The site on HybF, a hydrogenase maturation factor from Escherichia coli O6:H1, posed a mixed chemical problem. A helix carrying polar and charged side chains lay beside a stretch of β-strand in which hydrophobic and polar residues alternated, and a binder had to suit both surfaces at once. The binder here was a nanobody of 126 residues. All structures and outcomes below were computed by a structure prediction model rather than measured, and real binding may differ.

Target sequence: MHELSLCQSAVEIIQRQAEQHDVKRVTAVWLEIGALSCVEESAVRFSFEIVCHGTVAQGCDLHIVYKPAQAWCWDCSQVVEIHQHDAQCPICHGERLRVDTGDSLIVKSIEVE

Starting nanobody: EVQLVESGGGVVQPGGSLRLSCAASGFTISVGNSYWYRQAAGIERELIASISSYDLPLYVKSVKGRFTISRDNSENTMYLQMNSLRAEDTGLYYCAKTNYSDDDYGASLADVEIYWGQGTLVTVSS

Predicted starting complex, target first:
């Protein structure tokens, strides 16, 4: 599963950081994903819980932060922010948009005891 | 000579904000891990925040959401933005740095050195 592999990579980063600080417990994690990515929140939450089992992050609070997508508007010749599929350009209301979706899942910050 | 110098401490009312700075010389702040510690009276020095060479911040629960660690590589300086300060945040704040990075596999404990600043005092009182 795509989300499972992303969560495995994220938890490896978290574990490495915790080990270097002799942290015994990670209480919360903030993950950043693109608002229009193919990554589904429910799948991320499920996969993250599974991957965290047996680690210092088991049972932590998971916070997901969305990053707005960027799109090129061919009518305005500029980059604009969009928040949903099928959006019109927020400036000229044109529909000719090339969407640059974020497809990464990034550990944004962690909270420890 | 490696040196860390803290500044920005002072007296502030509860709910107030301060920004601490840690200016580095003799090394590059972006190499390895950087830390903020604090020491309240009668208590051991405690880690409160760190930032890795990959810009991943770590916070203890008591400061998460209120404090923000960052660094400016062009100024060779690390910062701690402290918001919503409480009386229990009173203490002497130290920056610290190690001579290894997150990717330094196999580094022995004998090779690890911790460099400390002198500390800057933060007092939160009404």
């Amino acid at each position: 599963m795509h989300e499972l592999s992303l969560c495995q990579s994220a938890v490896e980063i978290i574990q490495r950081q915790a080990e270097q600080h002799d942290v015994k417990r990670v209480t919360a994690v903030w993950l950043e994903i693109g608002a229009l990515s193919c990554v589904e929140e429910s799948a991320v939450r499920f996969s993250f819980e599974i991957v965290c089992h047996g680690t210092v992050a088991q049972g932590c609070d998971l916070h997901i932060v969305y990053k707005p997508a960027q799109a090129w508007c061919w009518d305005c010749s500029q980059v604009v922010e969009i928040h949903q599929h099928d959006a019109q350009c927020p400036i000229c209301h044109g529909e000719r948009l090339r969407v640059d979706t974020g497809d990464s899942l990034i550990v944004k910050s962690i909270e420890v005891e | 000579e490696v040196q860390l110098v803290e500044s920005g401490g002072g007296v502030v009312q509860p709910g107030g904000s301060l920004r601490l700075s840690c200016a580095a010389s003799g090394f590059t702040i972006s190499v390895g891990n950087s830390y903020w510690y604090r020491q309240a009276a009668g208590i051991e020095r405690e880690l409160i925040a760190s930032i890795s060479s990959y810009d991943l911040p770590l916070y203890v629960k008591s400061v998460k959401g209120r404090f923000t660690i960052s660094r400016d590589n062009s100024e060779n300086t690390m910062y701690l933005q402290m918001n919503s300060l409480r009386a229990e945040d009173t203490g002497l704040y130290y920056c610290a740095k190690t001579n290894y990075s997150d990717d330094d596999y196999g580094a022995s404990l004998a090779d690890v050195e911790i460099y400390w600043g002198q500390g800057t005092l933060v007092t939160v009182s009404s």

Residues were numbered sequentially along each chain, not by an antibody scheme. In the starting model, the binder's CDR2 ran along the target strand around Ile110 and Val112, while CDR1 and CDR3 met the target helix at Arg16, Gln20 and His21. Each step was made on the current lead, initially this starting design, and compared with it.

The first step changed aspartate 103 to tyrosine in CDR3, where the aspartate only grazed target Arg16. The predicted verdict was essentially unchanged binding, and the change was not kept. The tyrosine hydrogen-bonded to target Gln20 and His21 and rested against Gln20, but several packing contacts disappeared elsewhere, which may have cancelled any benefit.

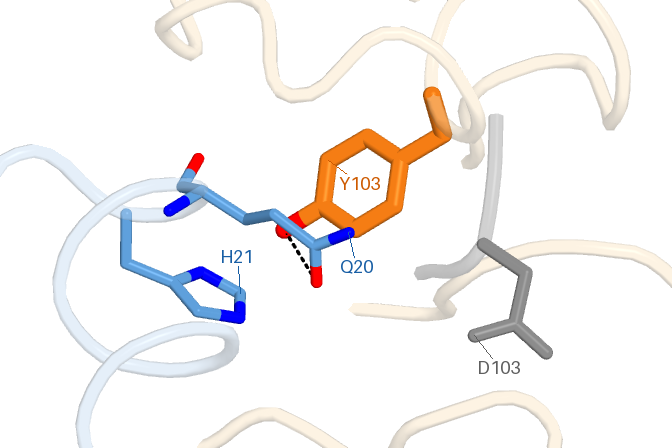
Aspartate 103 to tyrosine near target Gln20 and His21, with the old binder overlaid on the new pose, the old side chain gray, the new one orange and target residues blue. Here and below, any dashes link polar atoms that lie close in one sampled model; only those that persist from model to model count as bonds in the text.

The next step combined leucine 56 to asparagine and leucine 58 to glutamine in CDR2 with aspartate 102 to threonine in CDR3. Leu56 had touched target Gln17, Val107 and Ser109, Leu58 had touched target Gln17, Ile110 and Val112, and the backbone of Asp102 had hydrogen-bonded to target Arg16. The computed outcome for target engagement was a large loss, and the lead stood. The binder could no longer be placed reliably. Putting polar amides against hydrophobic strand residues was a plausible cause, though the three changes were not separated.

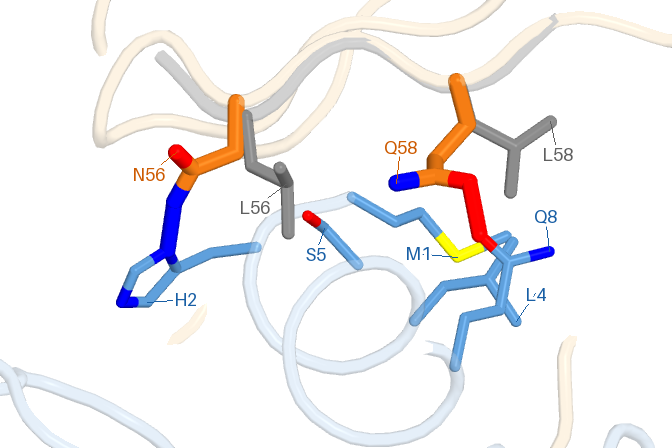
Leucine 58 to glutamine and leucine 56 to asparagine, with the old binder overlaid on the new pose and target Met1, His2, Leu4, Ser5 and Gln8 drawn.

Serine 30 to asparagine in CDR1 was paired with alanine 107 to arginine in CDR3. Neither original residue had a consistent contact with the target. Incorporating the pair was predicted to leave affinity about the same, and it was set aside. The new side chains also stayed out of steady contact, which probably explained their lack of effect.

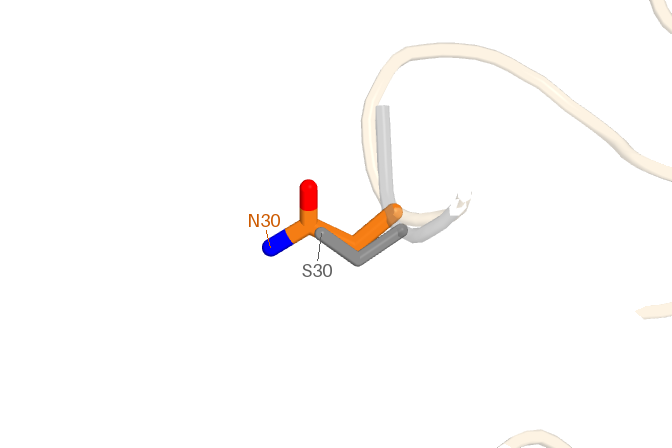
Serine 30 to asparagine, with no target residue near enough to draw.

Leucine 56 to threonine and tyrosine 59 to serine in CDR2 came with tyrosine 105 to aspartate in CDR3. Leu56 had lain between target Gln17 and the strand, Tyr59 had paired its backbone with target Ile110 and Val112, and Tyr105 had leaned on target Arg16. Under this variant, the modelled interaction was strongly disfavoured, and the lead was retained. No dependable binding arrangement emerged. All three changes made large side chains smaller and more polar, so lost packing was a reasonable guess.

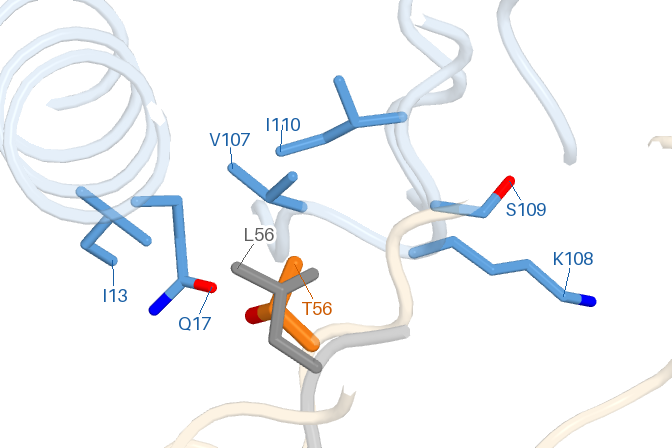
Leucine 56 to threonine among target Ile13, Gln17 and Val107 to Ile110.

Another step made leucine 56 to isoleucine, tyrosine 59 to valine and aspartate 102 to glutamine. The old residues had touched, respectively, target Gln17, Val107 and Ser109, the target strand's backbone, and target Arg16. The combination was a predicted loss for binding and was dropped. The model again left the binder's position uncertain. Isoleucine and valine are both hydrophobic, so shape may have mattered as well as polarity, although the change at 102 could also have been responsible.

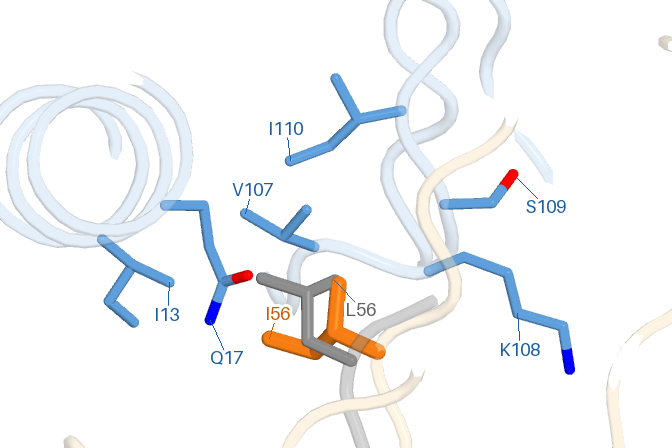
Leucine 56 to isoleucine among target Ile13, Gln17 and Val107 to Ile110.

Proline 57 to isoleucine was then tried alone. This CDR2 proline had rested on target Ser109 and shared a backbone hydrogen bond with target Ile110. The computed verdict was greatly improved binding, and the variant became the current lead. Ile57 kept both contacts and added a backbone hydrogen bond with target Lys108. Proline has no amide hydrogen to donate, so replacing it probably let CDR2 pair more fully with the target strand. Binder Tyr54 also came to rest on target Ile13.

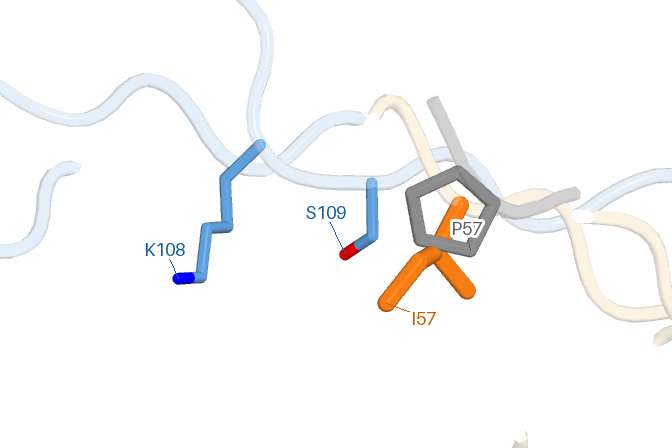
Proline 57 to isoleucine beside target Lys108 and Ser109.

On that lead, isoleucine 57 to glutamate was combined with leucine 58 to histidine. Ile57 had paired with target Lys108 and Ile110, and Leu58 had nestled against target His21, Ile110 and Val112. The predicted outcome for engagement was a large loss, and neither change was kept. There was no trustworthy pose from which to read contacts. Glutamate can still donate a backbone hydrogen bond, so its charge or the polar histidine in a largely hydrophobic spot seemed likelier causes.

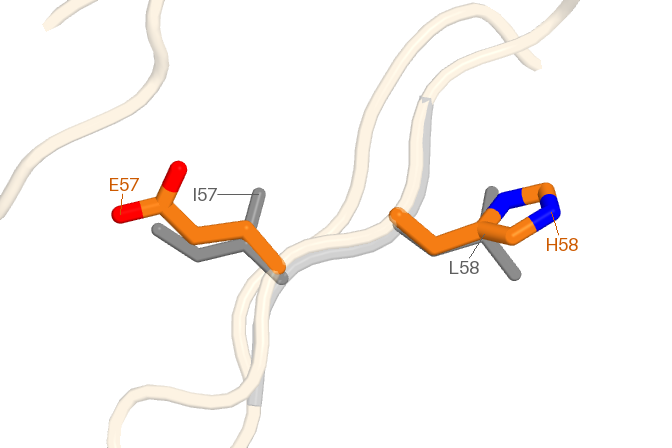
Leucine 58 to histidine and isoleucine 57 to glutamate, with the old binder overlaid on the new pose and no target residue near enough to draw.

Leucine 56 to phenylalanine came next, with isoleucine 57 to leucine. In the current lead, Leu56 touched target Gln17 and Val107, while Ile57 paired with the strand and lay on target Ser109. Incorporating both was expected to alter affinity little, and the lead stayed. Phe56 reached further, adding target Ile13 and Ile110, and Leu57 preserved the backbone pairing. Position 56 apparently had room for a ring, though the added contacts brought the pair no net gain.

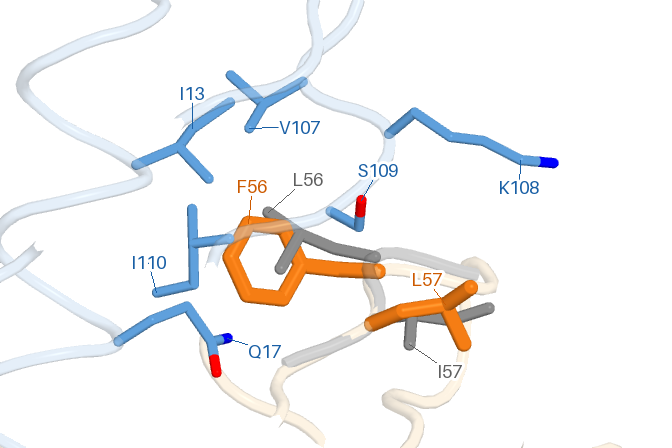
Leucine 56 to phenylalanine and isoleucine 57 to leucine, with target Ile13, Gln17 and Val107 to Ile110.

Tyrosine 54 to arginine replaced the CDR2 ring that lay on target Ile13. Under this variant, the predicted interaction was essentially unaffected, and the change was not adopted. Arg54 found no lasting partner, while binder Lys61 gained a salt bridge with target Glu113. The Ile13 contact was probably either dispensable or compensated.

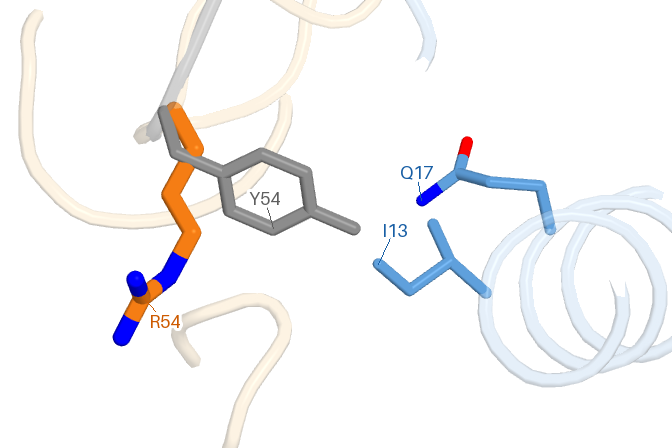
Tyrosine 54 to arginine, with target Ile13 and Gln17.

Leucine 56 to threonine was then paired with leucine 58 to methionine. The first leucine had contacted target Gln17 and Val107, and the second target His21, Ile110 and Val112. The pair was a large loss for modelled binding and was discarded. Met58 kept the same partners, whereas Thr56 held Gln17 but lost Val107. This suggested that the short, polar threonine covered the strand poorly, although a poor fit of methionine could not be excluded.

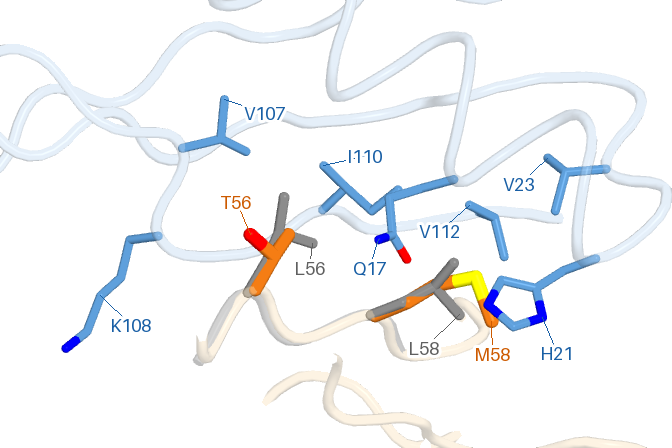
Leucine 58 to methionine and leucine 56 to threonine, with target residues including Gln17, His21, Val107, Ile110 and Val112.

Serine 50 to asparagine and tyrosine 59 to tryptophan followed, both in CDR2. Ser50 had hydrogen-bonded to target His21, and Tyr59 had paired with the backbone of target Ile110 and Val112. The predicted verdict was slightly improved binding, and both changes entered the current lead. Trp59 kept the pairing, while Asn50 only brushed the helix. Binder Tyr35 now hydrogen-bonded to His21, and binder Leu109 touched His21 and formed a backbone hydrogen bond with target Gln20. The small gain may have come from this resettling, but neither change could be credited alone.

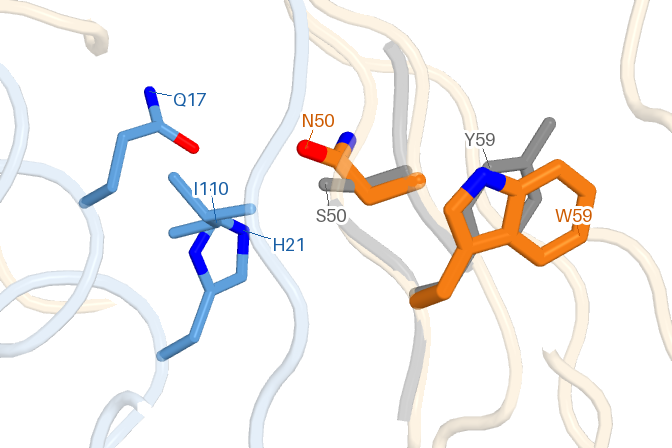
Tyrosine 59 to tryptophan and serine 50 to asparagine, with target Gln17, His21 and Ile110.

The next step joined tryptophan 59 to tyrosine with two CDR3 changes, tyrosine 105 to phenylalanine and alanine 107 to isoleucine. Trp59 had paired with the strand, Tyr105 had no stable contact in this lead, and Ala107 had skimmed target Gln20. The computed outcome for engagement was no appreciable change, so the lead stood. Tyr59 kept the pairing, Ile107 remained marginal, and Phe105 settled against target Arg16, Gln17 and Gln20. That extra packing on polar side chains was apparently worth little.

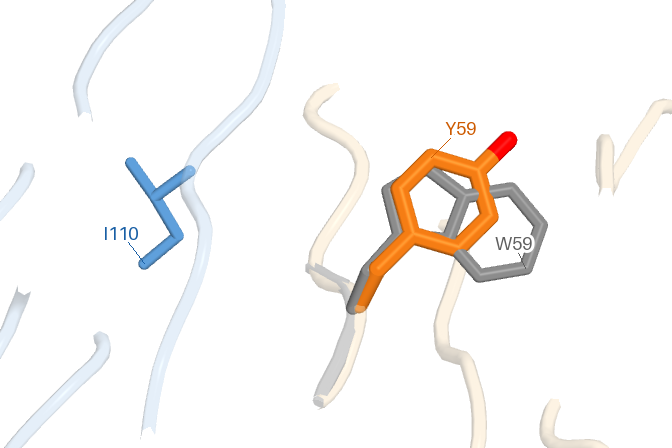
Tryptophan 59 to tyrosine beside target Ile110.

Leucine 109 to serine altered the CDR3 residue that touched target His21 and bonded to the backbone of target Gln20. Incorporating it was predicted to leave affinity much as it was, and it was not carried forward. Ser109 lost both contacts, while binder Trp59 gained packing with target Trp30 and Ser109, and binder Lys64 formed a salt bridge with target Glu111. The leucine's contacts therefore seemed replaceable.

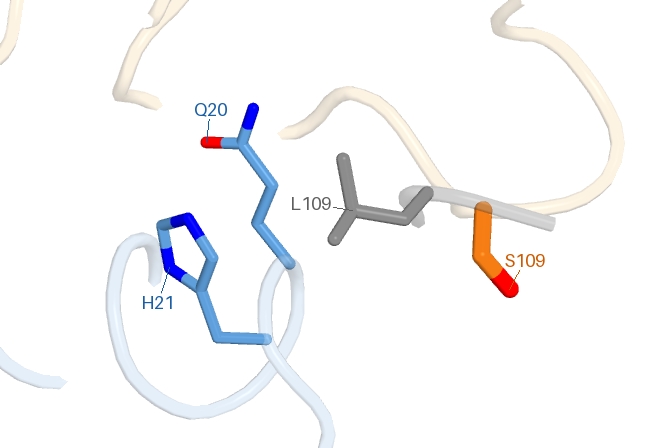
Leucine 109 to serine, with target Gln20 and His21.

Asparagine 33 to serine changed a CDR1 residue that by then made only glancing contact with target Gln20 and His21. Under this variant, the modelled interaction was about the same, and the lead was retained. Ser33 had no persistent contact, consistent with a position that contributed little in this lead.

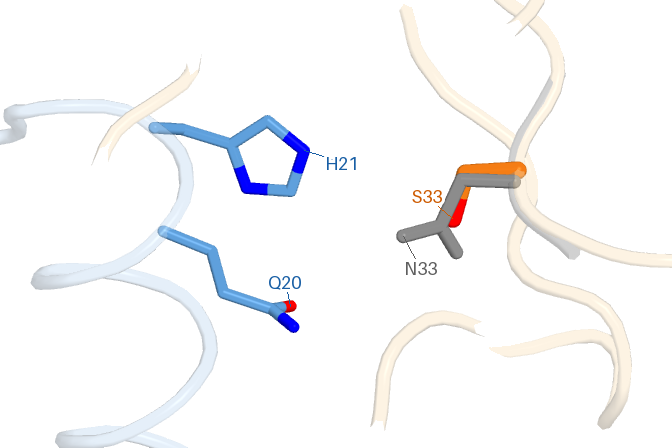
Asparagine 33 to serine, with target Gln20 and His21.

Tryptophan 59 to tyrosine was next combined with alanine 107 to arginine and serine 108 to proline. Trp59 had paired with the target strand, while in CDR3 Ala107 had grazed target Gln20 and Ser108 had grazed target Glu19 and Gln20. The set was a slight predicted gain for binding and became the current lead. The contacts stayed the same and did not explain the result. Proline may have stiffened CDR3, but it was never tested alone.

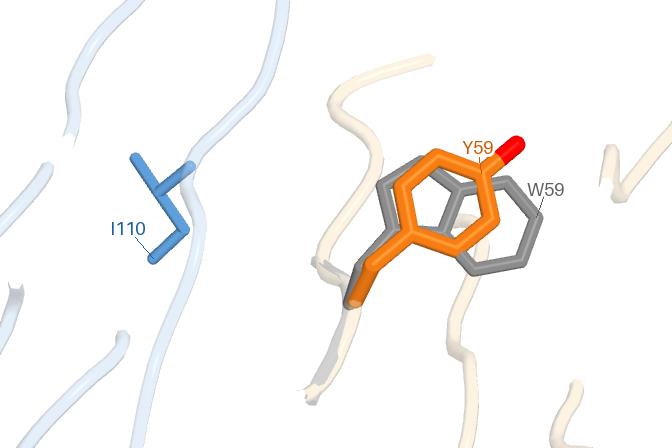
Tryptophan 59 to tyrosine, with target Ile110 alongside.

Tyrosine 35 to asparagine replaced a CDR1 residue that both lay against target His21 and hydrogen-bonded to it. The computed verdict was reduced binding, so the tyrosine stayed. Asn35 scarcely reached His21, and new hydrogen bonds from binder Asn33 and Asn50 to target Gln17 did not make up the difference. Asparagine was probably too short to do the ring's job.

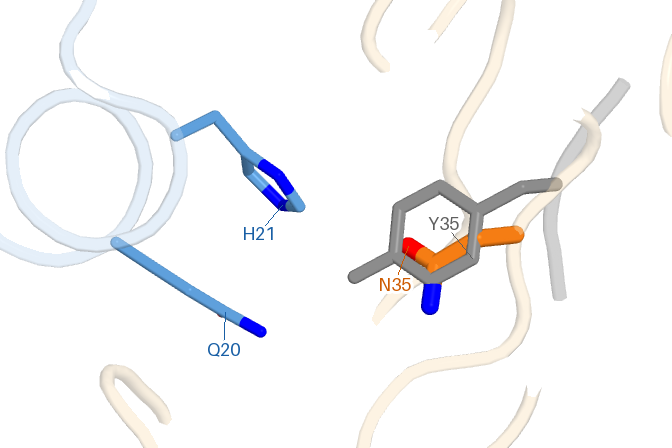
Tyrosine 35 to asparagine, with target Gln20 and His21.

Tyrosine 105 to tryptophan enlarged a CDR3 ring that rested on target Arg16 in the current lead. The predicted outcome for engagement was little or no change, and the variant was set aside. Trp105 touched target Glu12 as well as Arg16, again suggesting that more packing on this polar part of the helix added little.

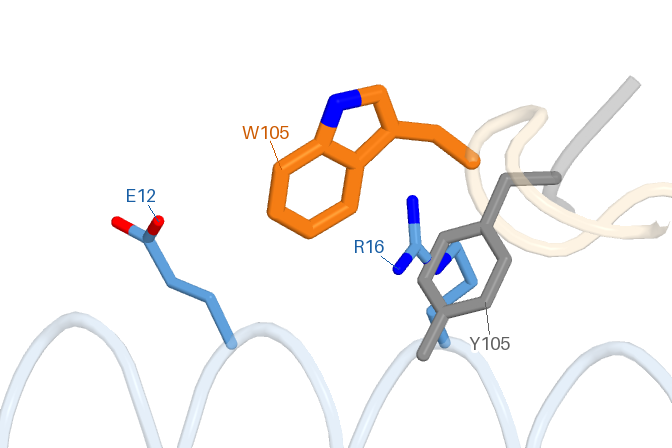
Tyrosine 105 to tryptophan near target Glu12 and Arg16, with the old binder overlaid on the new pose.

Tyrosine 35 to histidine, isoleucine 57 to glutamine and glycine 106 to asparagine spanned all three CDRs. Tyr35 had held target His21, Ile57 had paired with the strand, and Gly106 had lightly touched target Arg16, Glu19 and Gln20. Incorporating them was not expected to shift affinity appreciably, and the lead stayed. His35 retained a hydrogen bond to His21, Gln57 retained all of the isoleucine's contacts, and Asn106 made no steady contact. The tolerance of glutamine supported the idea that position 57 worked mainly through its backbone.

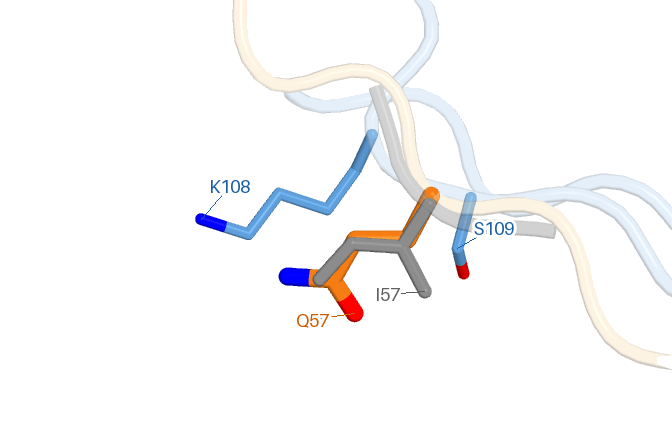
Isoleucine 57 to glutamine beside target Lys108 and Ser109.

Isoleucine 57 to leucine was tried with aspartate 104 to glutamate. Ile57 had bonded to target Lys108 and Ile110 and lain on target Ser109, while Asp104 in CDR3 had no regular partner. Under this variant, the predicted interaction was largely unaffected, and neither change was kept. Leu57 reproduced the isoleucine's contacts and Glu104 just reached target Ile13. Binder Tyr35 lost its hydrogen bond to target His21, but the intact strand pairing probably mattered more.

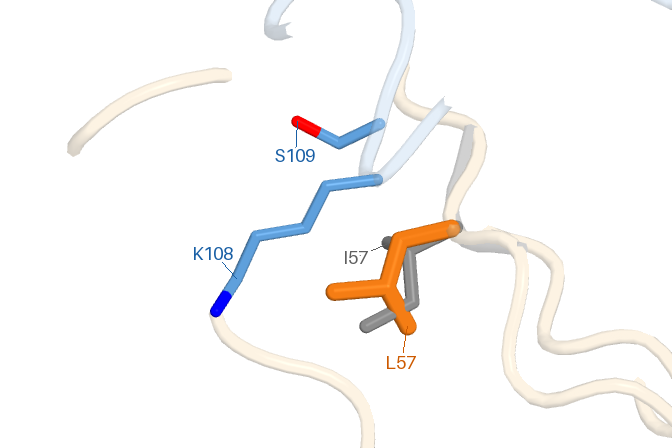
Isoleucine 57 to leucine beside target Lys108 and Ser109.

The best design overall carried serine 50 to asparagine, proline 57 to isoleucine, alanine 107 to arginine and serine 108 to proline, with position 59 back at tyrosine. Its predicted binding was far better than that of the starting nanobody, and its interface was modelled with moderate confidence.

Final nanobody: EVQLVESGGGVVQPGGSLRLSCAASGFTISVGNSYWYRQAAGIERELIANISSYDLILYVKSVKGRFTISRDNSENTMYLQMNSLRAEDTGLYYCAKTNYSDDDYGRPLADVEIYWGQGTLVTVSS

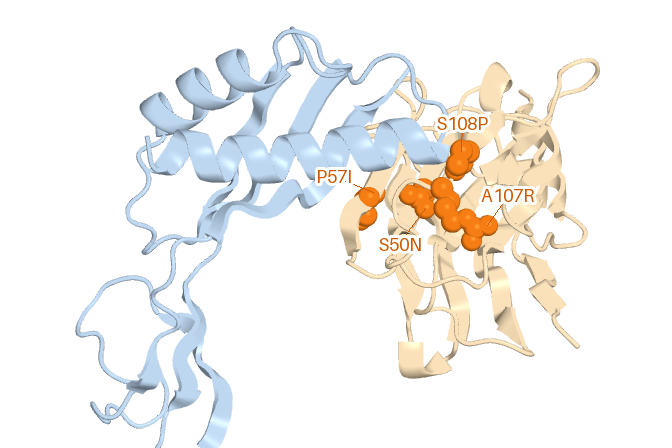
The whole final complex, with the target pale blue, the binder pale orange and the side chains that differ from the start as orange spheres.

Above all, the predictions favoured a binder whose CDR2 paired with the target strand, joining the backbones of binder positions 57, 59 and neighbouring 61 to target Lys108, Ile110 and Val112. Position 57 did best with a free backbone amide, supplied by isoleucine and, in combined changes, by leucine or glutamine. Around it, the favoured side chains were leucine or phenylalanine at 56 against target Gln17 and Val107, leucine at 58 against target His21, Ile110 and Val112, and tyrosine or tryptophan at 59. The binder's framework Lys61 and Lys64 lay against target Glu111 and its neighbours but were never varied. On the helix side, the predictions favoured a ring at binder position 35 able to reach target His21, while extra CDR3 contacts brought little. They argued against proline at 57 and asparagine at 35. With less certainty about individual blame, they also argued against polar or β-branched residues at 56, glutamate at 57, small residues at 59, and glutamine, histidine or methionine in place of Leu58.